Target, a contact-dependent growth inhibition system immunity protein from unclassified Jatrophihabitans: MKDFKALENLLAGYLHEDWRDEYESAWSAIRDFALSEPTHAPALGAEVHDLLERFSDEDDAVVAQFLTSDLGLGYAAEADGWGSYREWLLAVADQVDELLRGQPPEPPDRPRSGSAQV

Starting minibinder, 92 residues: MLSKIDKKILEKYPWLGEVYKELKKENPDITADEIAEEYFKRVMKELGYEDAVKKFYKKLDLKPSERNSNQQYLYFKNIFRRIAKILEKKEQ

Modelled complex:
Amino acid sequence: MKDFKALENLLAGYLHEDWRDEYESAWSAIRDFALSEPTHAPALGAEVHDLLERFSDEDDAVVAQFLTSDLGLGYAAEADGWGSYREWLLAVADQVDELLRGQPPEPPDRPRSGSAQV
Amino acid sequence: MLSKIDKKILEKYPWLGEVYKELKKENPDITADEIAEEYFKRVMKELGYEDAVKKFYKKLDLKPSERNSNQQYLYFKNIFRRIAKILEKKEQ
Repeated sequence: MKDFKALENLLAGYLHEDWRDEYESAWSAIRDFALSEPTHAPALGAEVHDLLERFSDEDDAVVAQFLTSDLGLGYAAEADGWGSYREWLLAVADQVDELLRGQPPEPPDRPRSGSAQV
Repeated sequence: MLSKIDKKILEKYPWLGEVYKELKKENPDITADEIAEEYFKRVMKELGYEDAVKKFYKKLDLKPSERNSNQQYLYFKNIFRRIAKILEKKEQ
């Protein structure tokens, strides 16, 4: 059974290896996903938590490899200043959940990308 | 403004606007997701289905990737969804 359908939709559809050709920031891709995927976006948070539970004893590199190889991720969270892919995934889940809960027109000024955002 | 790949697709497939009008006339409530499915189907048919993914990348002057078939589908579908939304704005 394929788990993580919503996460794969986000990663392979929006944050794929060529994502910079389509989006100005990872935040804009995540926002587009949340607003464009009414079936998948509500499931994303639960899928992130299920994935992190499945890989709870693994190095972050194993998580990163699963995201890239199995789910189609092309975004480099660690290169963008995130401490880990786990930390990044939790931030993504929070961002999508916040968008769906409030459906805000847009976050002020900056995409949420962690401590390395300049 | 249109992304670089959006511009290439509209240039290489100038018939997409006419298909948009056709689909809206047949079903005024059709969604961008449903239009994207039809765009994908017609583009793959034009390319001949066999090796259509390689031909699509070549026609758009893009390097092929190691995406599996589901990842390829999700990648193309998101692009076509965005094209459908662009054309929706243009037709209004």

The target site ran from a helical patch (E8, N9, A12, G13, Y14) to an acidic stretch (E17, D18, E22). The binder met it with helix 5 and a neighbouring loop. All structures and binding changes here were computed, not measured, and reflect how a prediction model judged each interface.

## Mutant 1: L74T

Here's my read on L74T: probably a large loss in predicted affinity. Leucine in helix 5 had rested against target E8, N9 and A12, and with threonine the model found no reliable complex. A shorter, more polar side chain presumably could not cover that patch.

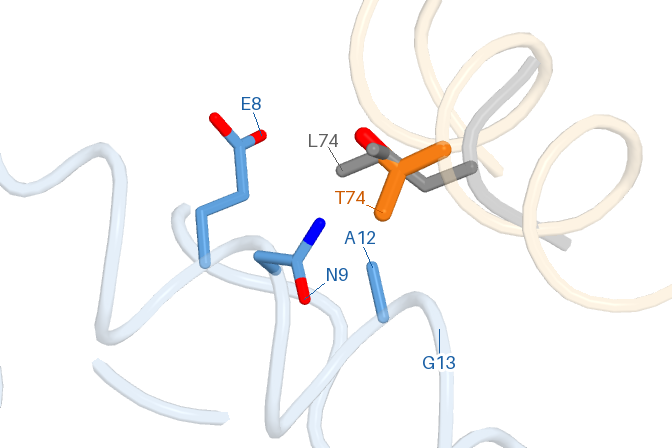
L74T beside target E8, N9, A12 and G13, with the old side chain gray, the new one orange and target residues blue. These views use one predicted model apiece and draw its polar contacts as dashes; the text goes by what most predictions agree on, which may be fewer bonds.

## Mutant 2: D6S

The D6S variant, modelled with the target, was seemingly a stronger binder and became the best design so far. The helix 1 aspartate had made no stable contact, whereas serine grazed target E22. New hydrogen bonds included binder S3 to target E22 and binder Y75 to target D18. Removing a negative charge probably eased the approach to this acidic stretch.

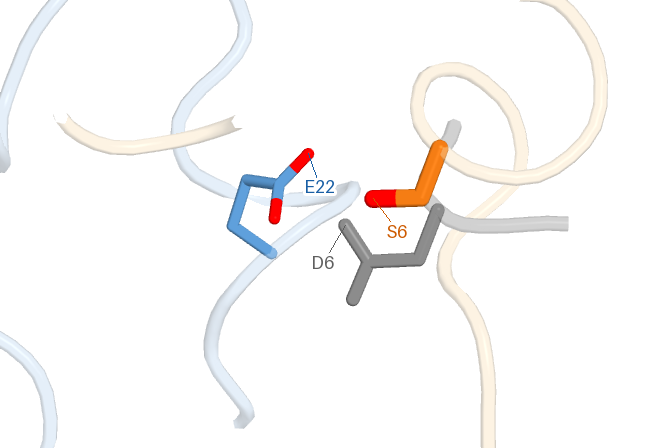
D6S beside target E22.

## Mutant 3: R67L+Q71E+I79M

The model suggested that R67L+Q71E+I79M left affinity far lower. No credible complex emerged. Binder R67 had formed a salt bridge with target E17, and binder Q71 had hydrogen-bonded to target E8 and the D70 backbone, while binder I79 only brushed target E22. Losing a positive charge and adding a negative one among acids could both have hurt.

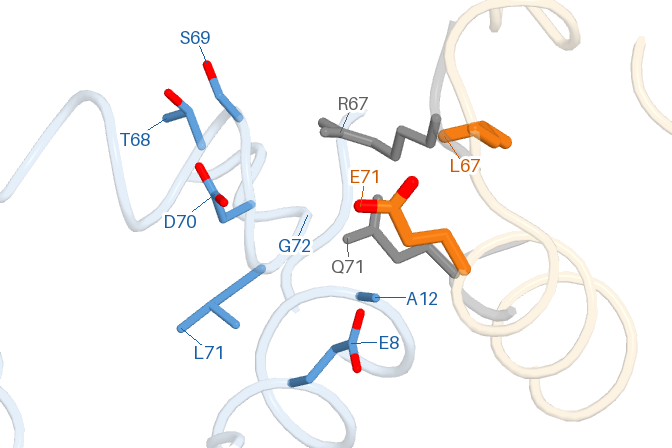
Q71E and R67L overlaid on the earlier pose, with target E8, A12 and D70.

## Mutant 4: I5R+Y75H+R82F

My read on I5R+Y75H+R82F: probably a large drop in computed affinity. Binder I5 had been peripheral, but Y75 had lain against target H16 and D18, and binder R82 had paired with target E22 and D32. Phenylalanine cannot replace those salt bridges, though with three mutations and no dependable structure, blame stayed unassigned.

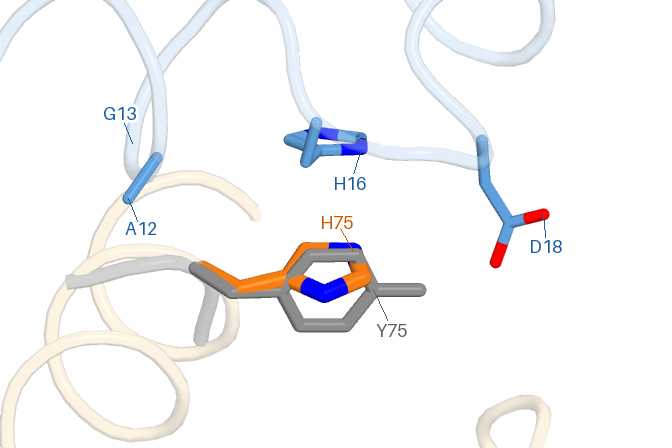
Y75H with target A12, G13, H16 and D18.

## Mutant 5: L62K+Y75R+K85R

Modelled in complex, L62K+Y75R+K85R looked like a much weaker binder. All three new side chains formed salt bridges, variously with target E17, D18 and D32. However, the tyrosine ring was gone, binder L74 lost target A12, and binder N78 lost its hydrogen bond to target Y14. Extra charge pairs apparently could not make up for a poorer fit.

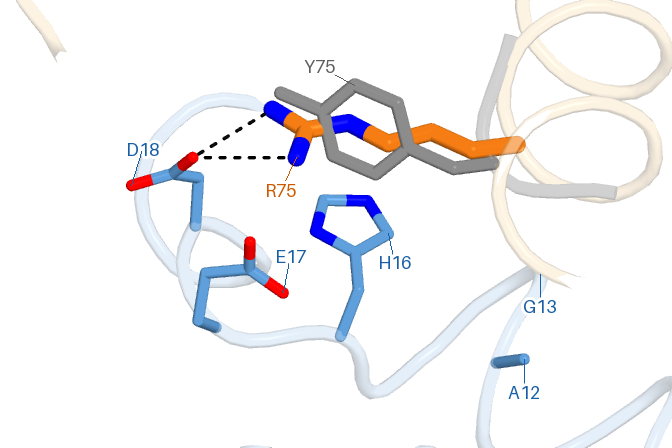
Y75R with target H16, E17 and D18.

## Mutant 6: K59E+N70H+K90E

The model put affinity higher for K59E+N70H+K90E, and all three were carried forward. Binder positions 59 and 90 made no lasting contact, and histidine gave up N70's hydrogen bond to target E8. Elsewhere, binder L2 settled against target D21, E22 and Y23. That may have helped, but the mutated residues' own contacts did not explain the gain.

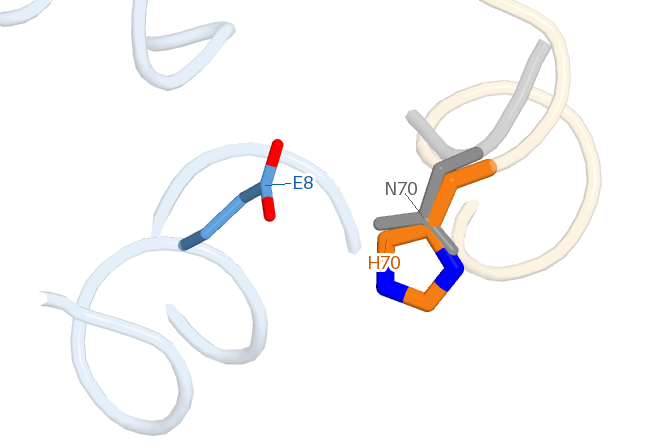
N70H beside target E8.

## Mutant 7: I9L

Here's my read on I9L: probably no real difference in predicted affinity, so I9 stayed. Neither isomer engaged the target from this helix 1 position, consistent with a neutral swap.

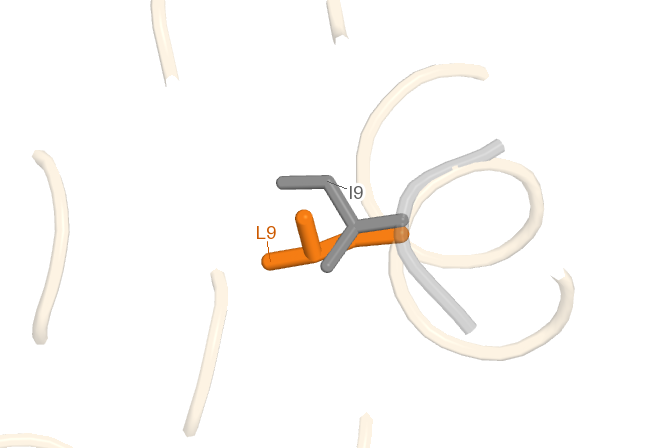
I9L, with no target residue near enough to draw.

## Mutant 8: I5V+S6F+R82K

The modelled I5V+S6F+R82K variant seemed a much weaker binder. Binder I5 had contacted target D18 and D21, and binder S6 had hydrogen-bonded to target E22. Neither replacement held on. Lysine at 82 kept the salt bridge to target E22 but not D32, perhaps because it lacks arginine's reach and broad charged tip.

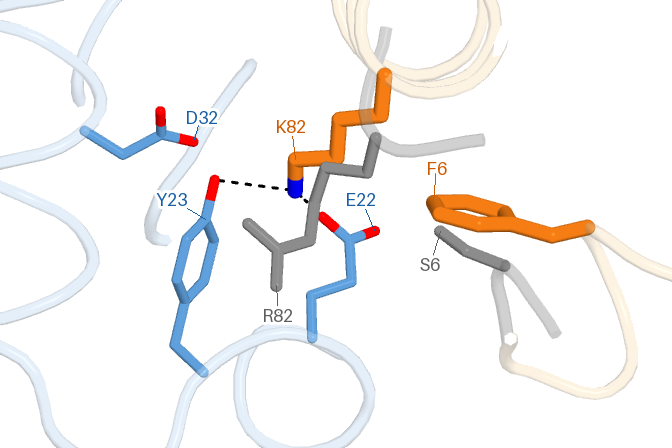
R82K and S6F with target E22, Y23 and D32.

## Mutant 9: L2M+Q71Y+L74G

The model suggested that L2M+Q71Y+L74G left affinity far lower. The binder could no longer be placed with confidence. Its L2 had covered target D21 through Y23, while its Q71 and L74 had shared target E8 and A12. Glycine removes packing and destabilizes helices, making it a plausible but unproven culprit.

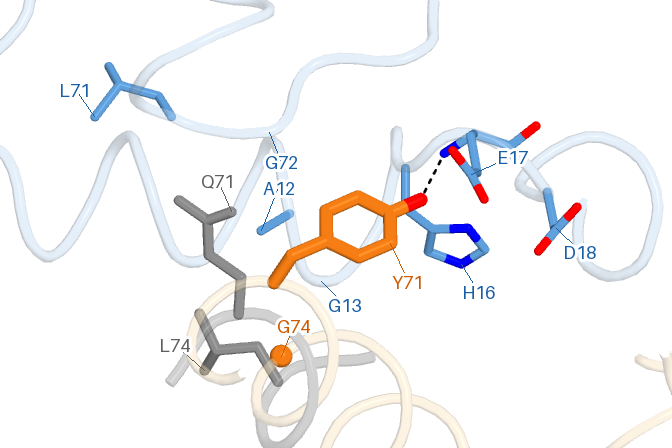
Q71Y and L74G with target residues including A12, G13 and H16.

## Mutant 10: S6N+N78W+R81L

I read S6N+N78W+R81L as a probable large loss in predicted affinity. No trustworthy complex resulted. Binder N78 had fitted against target G13 and hydrogen-bonded to its backbone, where tryptophan was probably too bulky. Binder S6's bonds to target E22 and binder R81's to target Y14 and E37 were also at stake.

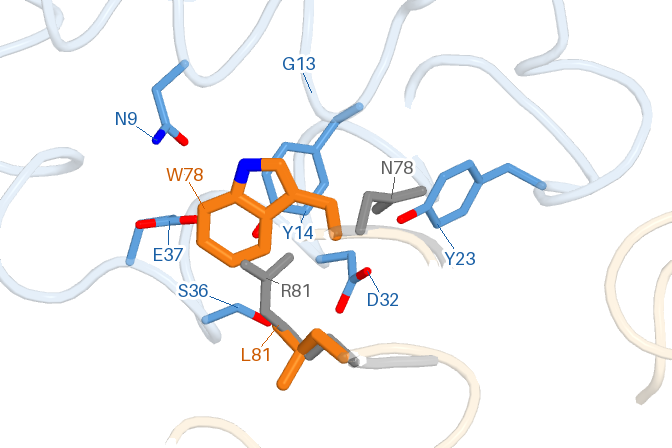
N78W and R81L overlaid on the earlier pose, with target G13, Y14, Y23 and E37.

## Mutant 11: I5R+G48A+P64K

Modelled with the target, I5R+G48A+P64K was seemingly a weaker binder. Where isoleucine had packed, arginine added salt bridges to target D18, D21 and E22. In the binder's loops, A48 stayed clear and K64 just reached target E17. Binder L2 lost its packing, which may have outweighed the new charge pairs.

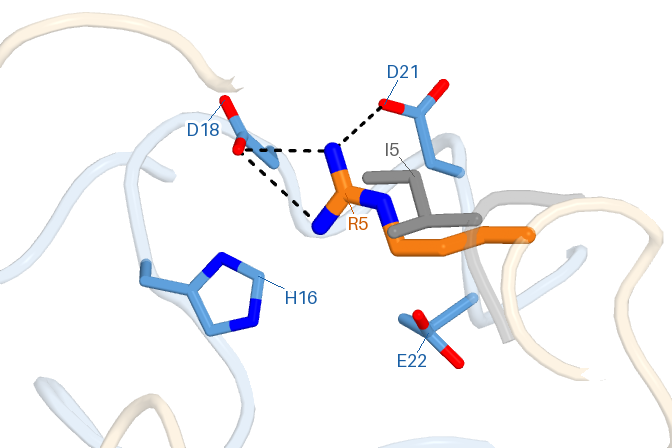
I5R with target H16, D18, D21 and E22.

## Mutant 12: L2Y+Y75F+I79Y

According to the model, L2Y+Y75F+I79Y left affinity much lower. Tyrosine at 2 lost leucine's contacts. Phenylalanine at 75 still met target H16 but lacked the hydroxyl to bond with D18, while binder position 79 stayed against target E22. Binder S3 and K4 also lost backbone hydrogen bonds, suggesting a loosened N-terminus.

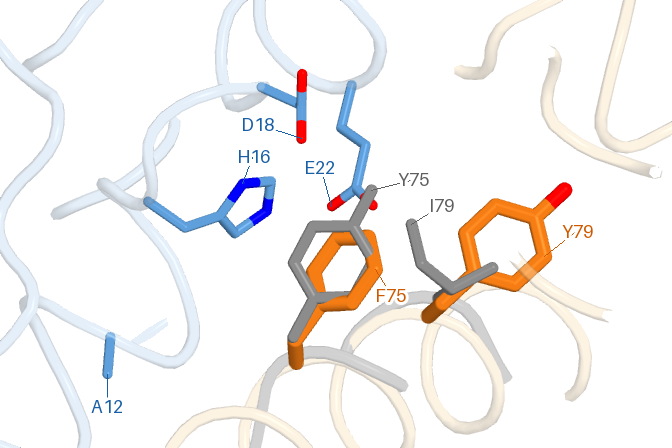
Y75F and I79Y with target H16, D18 and E22.

## Mutant 13: S6T+H70R+I79V

My read on S6T+H70R+I79V: probably a steep fall in computed affinity. Arginine gained a salt bridge to target E8, but threonine and valine only skimmed target E22, where serine had hydrogen-bonded and isoleucine had packed. Binder L2 lost its packing too. The fit around target E22 seemed to matter more than the added charge.

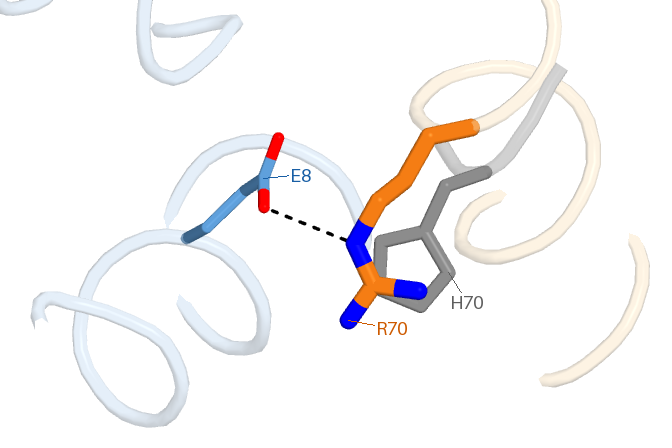
H70R beside target E8.

## Mutant 14: L2I+I5E+R82F

As modelled, L2I+I5E+R82F appeared to bind far more weakly. Its placement was uncertain. I5E put an acid where isoleucine had touched target D18 and D21, R82F removed the partner of target E22 and D32, and L2I reshaped a packing side chain. Any of these could have contributed.

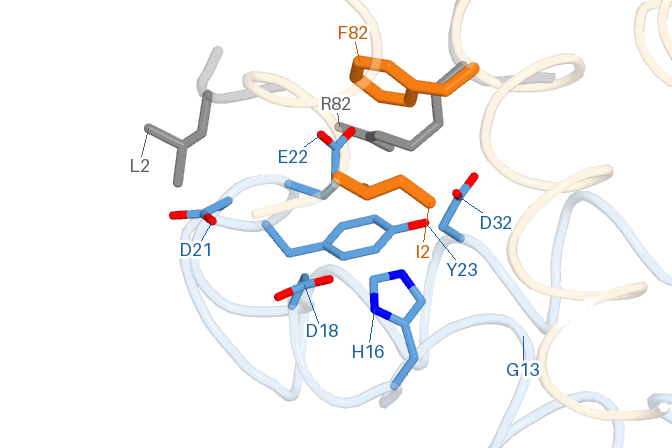
L2I and R82F overlaid on the earlier pose, with target D21, E22, Y23 and D32.

## Mutant 15: L74R

The model suggested that L74R left affinity far lower. Arginine might have paired with target E8, yet no convincing complex formed. Leucine's nonpolar contact with target E8, N9 and A12 was apparently worth more.

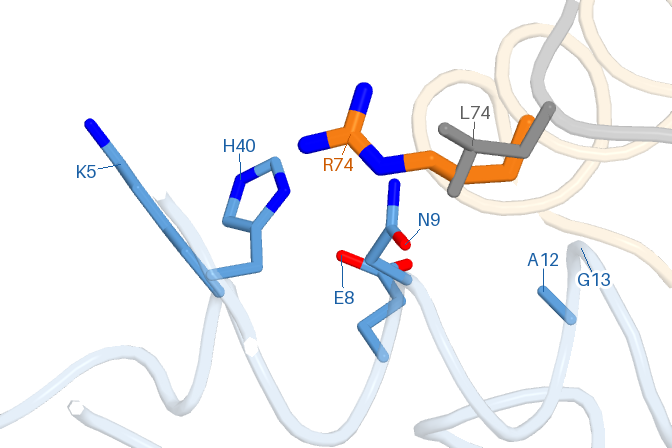
L74R with target residues including E8, N9 and A12.

## Mutant 16: L74K

Here's my read on L74K: probably a large loss in predicted affinity. Leucine's packing again gave way to an unreliable complex. With threonine, arginine and lysine each failing alone, I inferred that the patch around target A12 favored a hydrophobic partner.

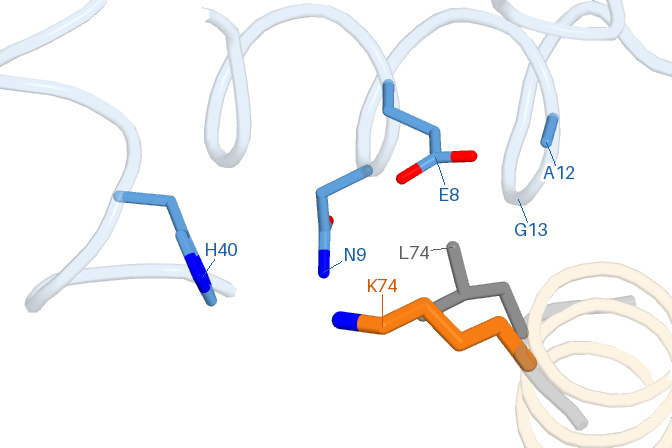
L74K overlaid on the earlier pose, with target E8, N9 and A12.

## Mutant 17: E22K+D33S+L62I

The binder's E22K+D33S+L62I variant, modelled in complex, seemed to bind more strongly and became the best design so far. Binder positions 22 and 62 made no persistent contact. In helix 3, D33 had sat near target E37, whereas serine lightly touched target S36. Binder N78 also regained its hydrogen bond to target Y14. Relief of repulsion was a plausible cause, though D33S was never tested alone.

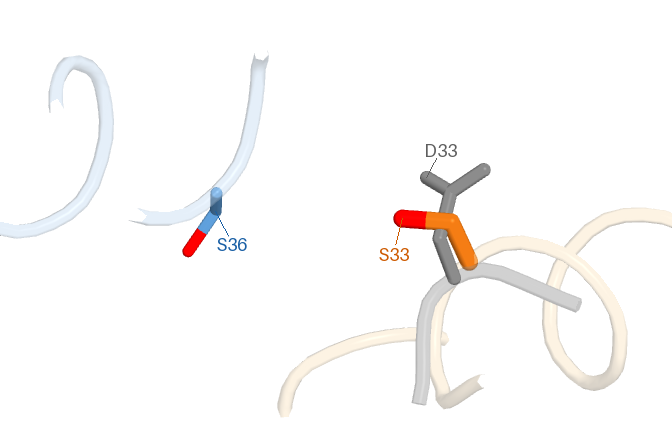
D33S beside target S36.

## Mutant 18: S6E+I9L+H70N

The model put affinity lower for S6E+I9L+H70N. Asparagine restored the hydrogen bond to target E8, and binder position 9 remained outside the interface. Glutamate replaced serine's hydrogen bonds to target E22 with a like charge, and binder S3 and K4 lost backbone bonds. Repulsion seemed the likeliest explanation, in line with D6S.

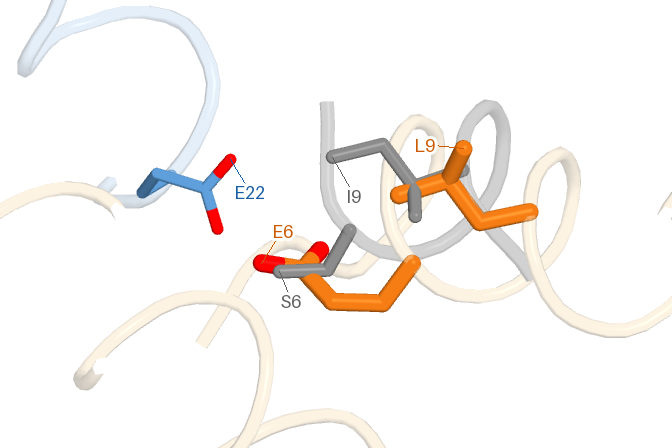
S6E and I9L with target E22.

## What this target wants

The best design overall was mutant 17, predicted to bind far better than the start. It carried D6S+E22K+D33S+K59E+L62I+N70H+K90E.

Final sequence: MLSKISKKILEKYPWLGEVYKKLKKENPDITASEIAEEYFKRVMKELGYEDAVKKFYKELDIKPSERNSHQQYLYFKNIFRRIAKILEKEEQ

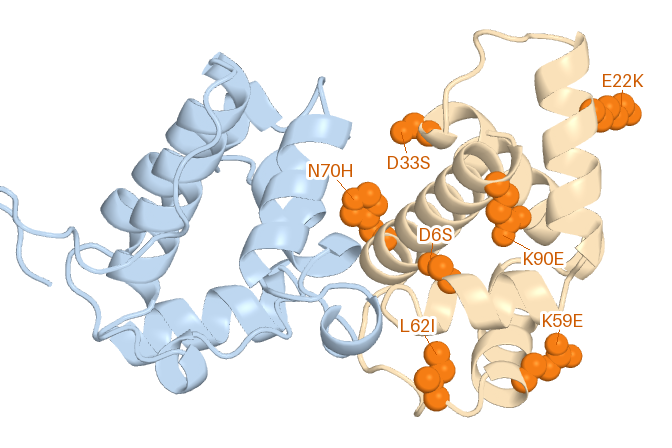
The final complex, with the target pale blue, the binder pale orange and side chains changed from the start as orange spheres.

Along binder helix 5, the predictions favored leucine at 74 against target E8, N9 and A12. The other preferences there rested on combined mutations. They pointed to neutral amides at 71 and 78 to bond with the target backbone, tyrosine at 75 for target H16 and D18, and arginines at 81, 82 and loop position 67 for the target's acids.

At the binder's N-terminus, the predictions favored hydrophobic L2 and I5 and a small, uncharged serine at 6, with the S3 and K4 backbone bonding to target D21 and E22. They disfavored acids facing the target's acids, bulk at 6 or 78, and polar residues at 74. New salt bridges did not improve predicted binding when existing packing and hydrogen bonds were lost along the way.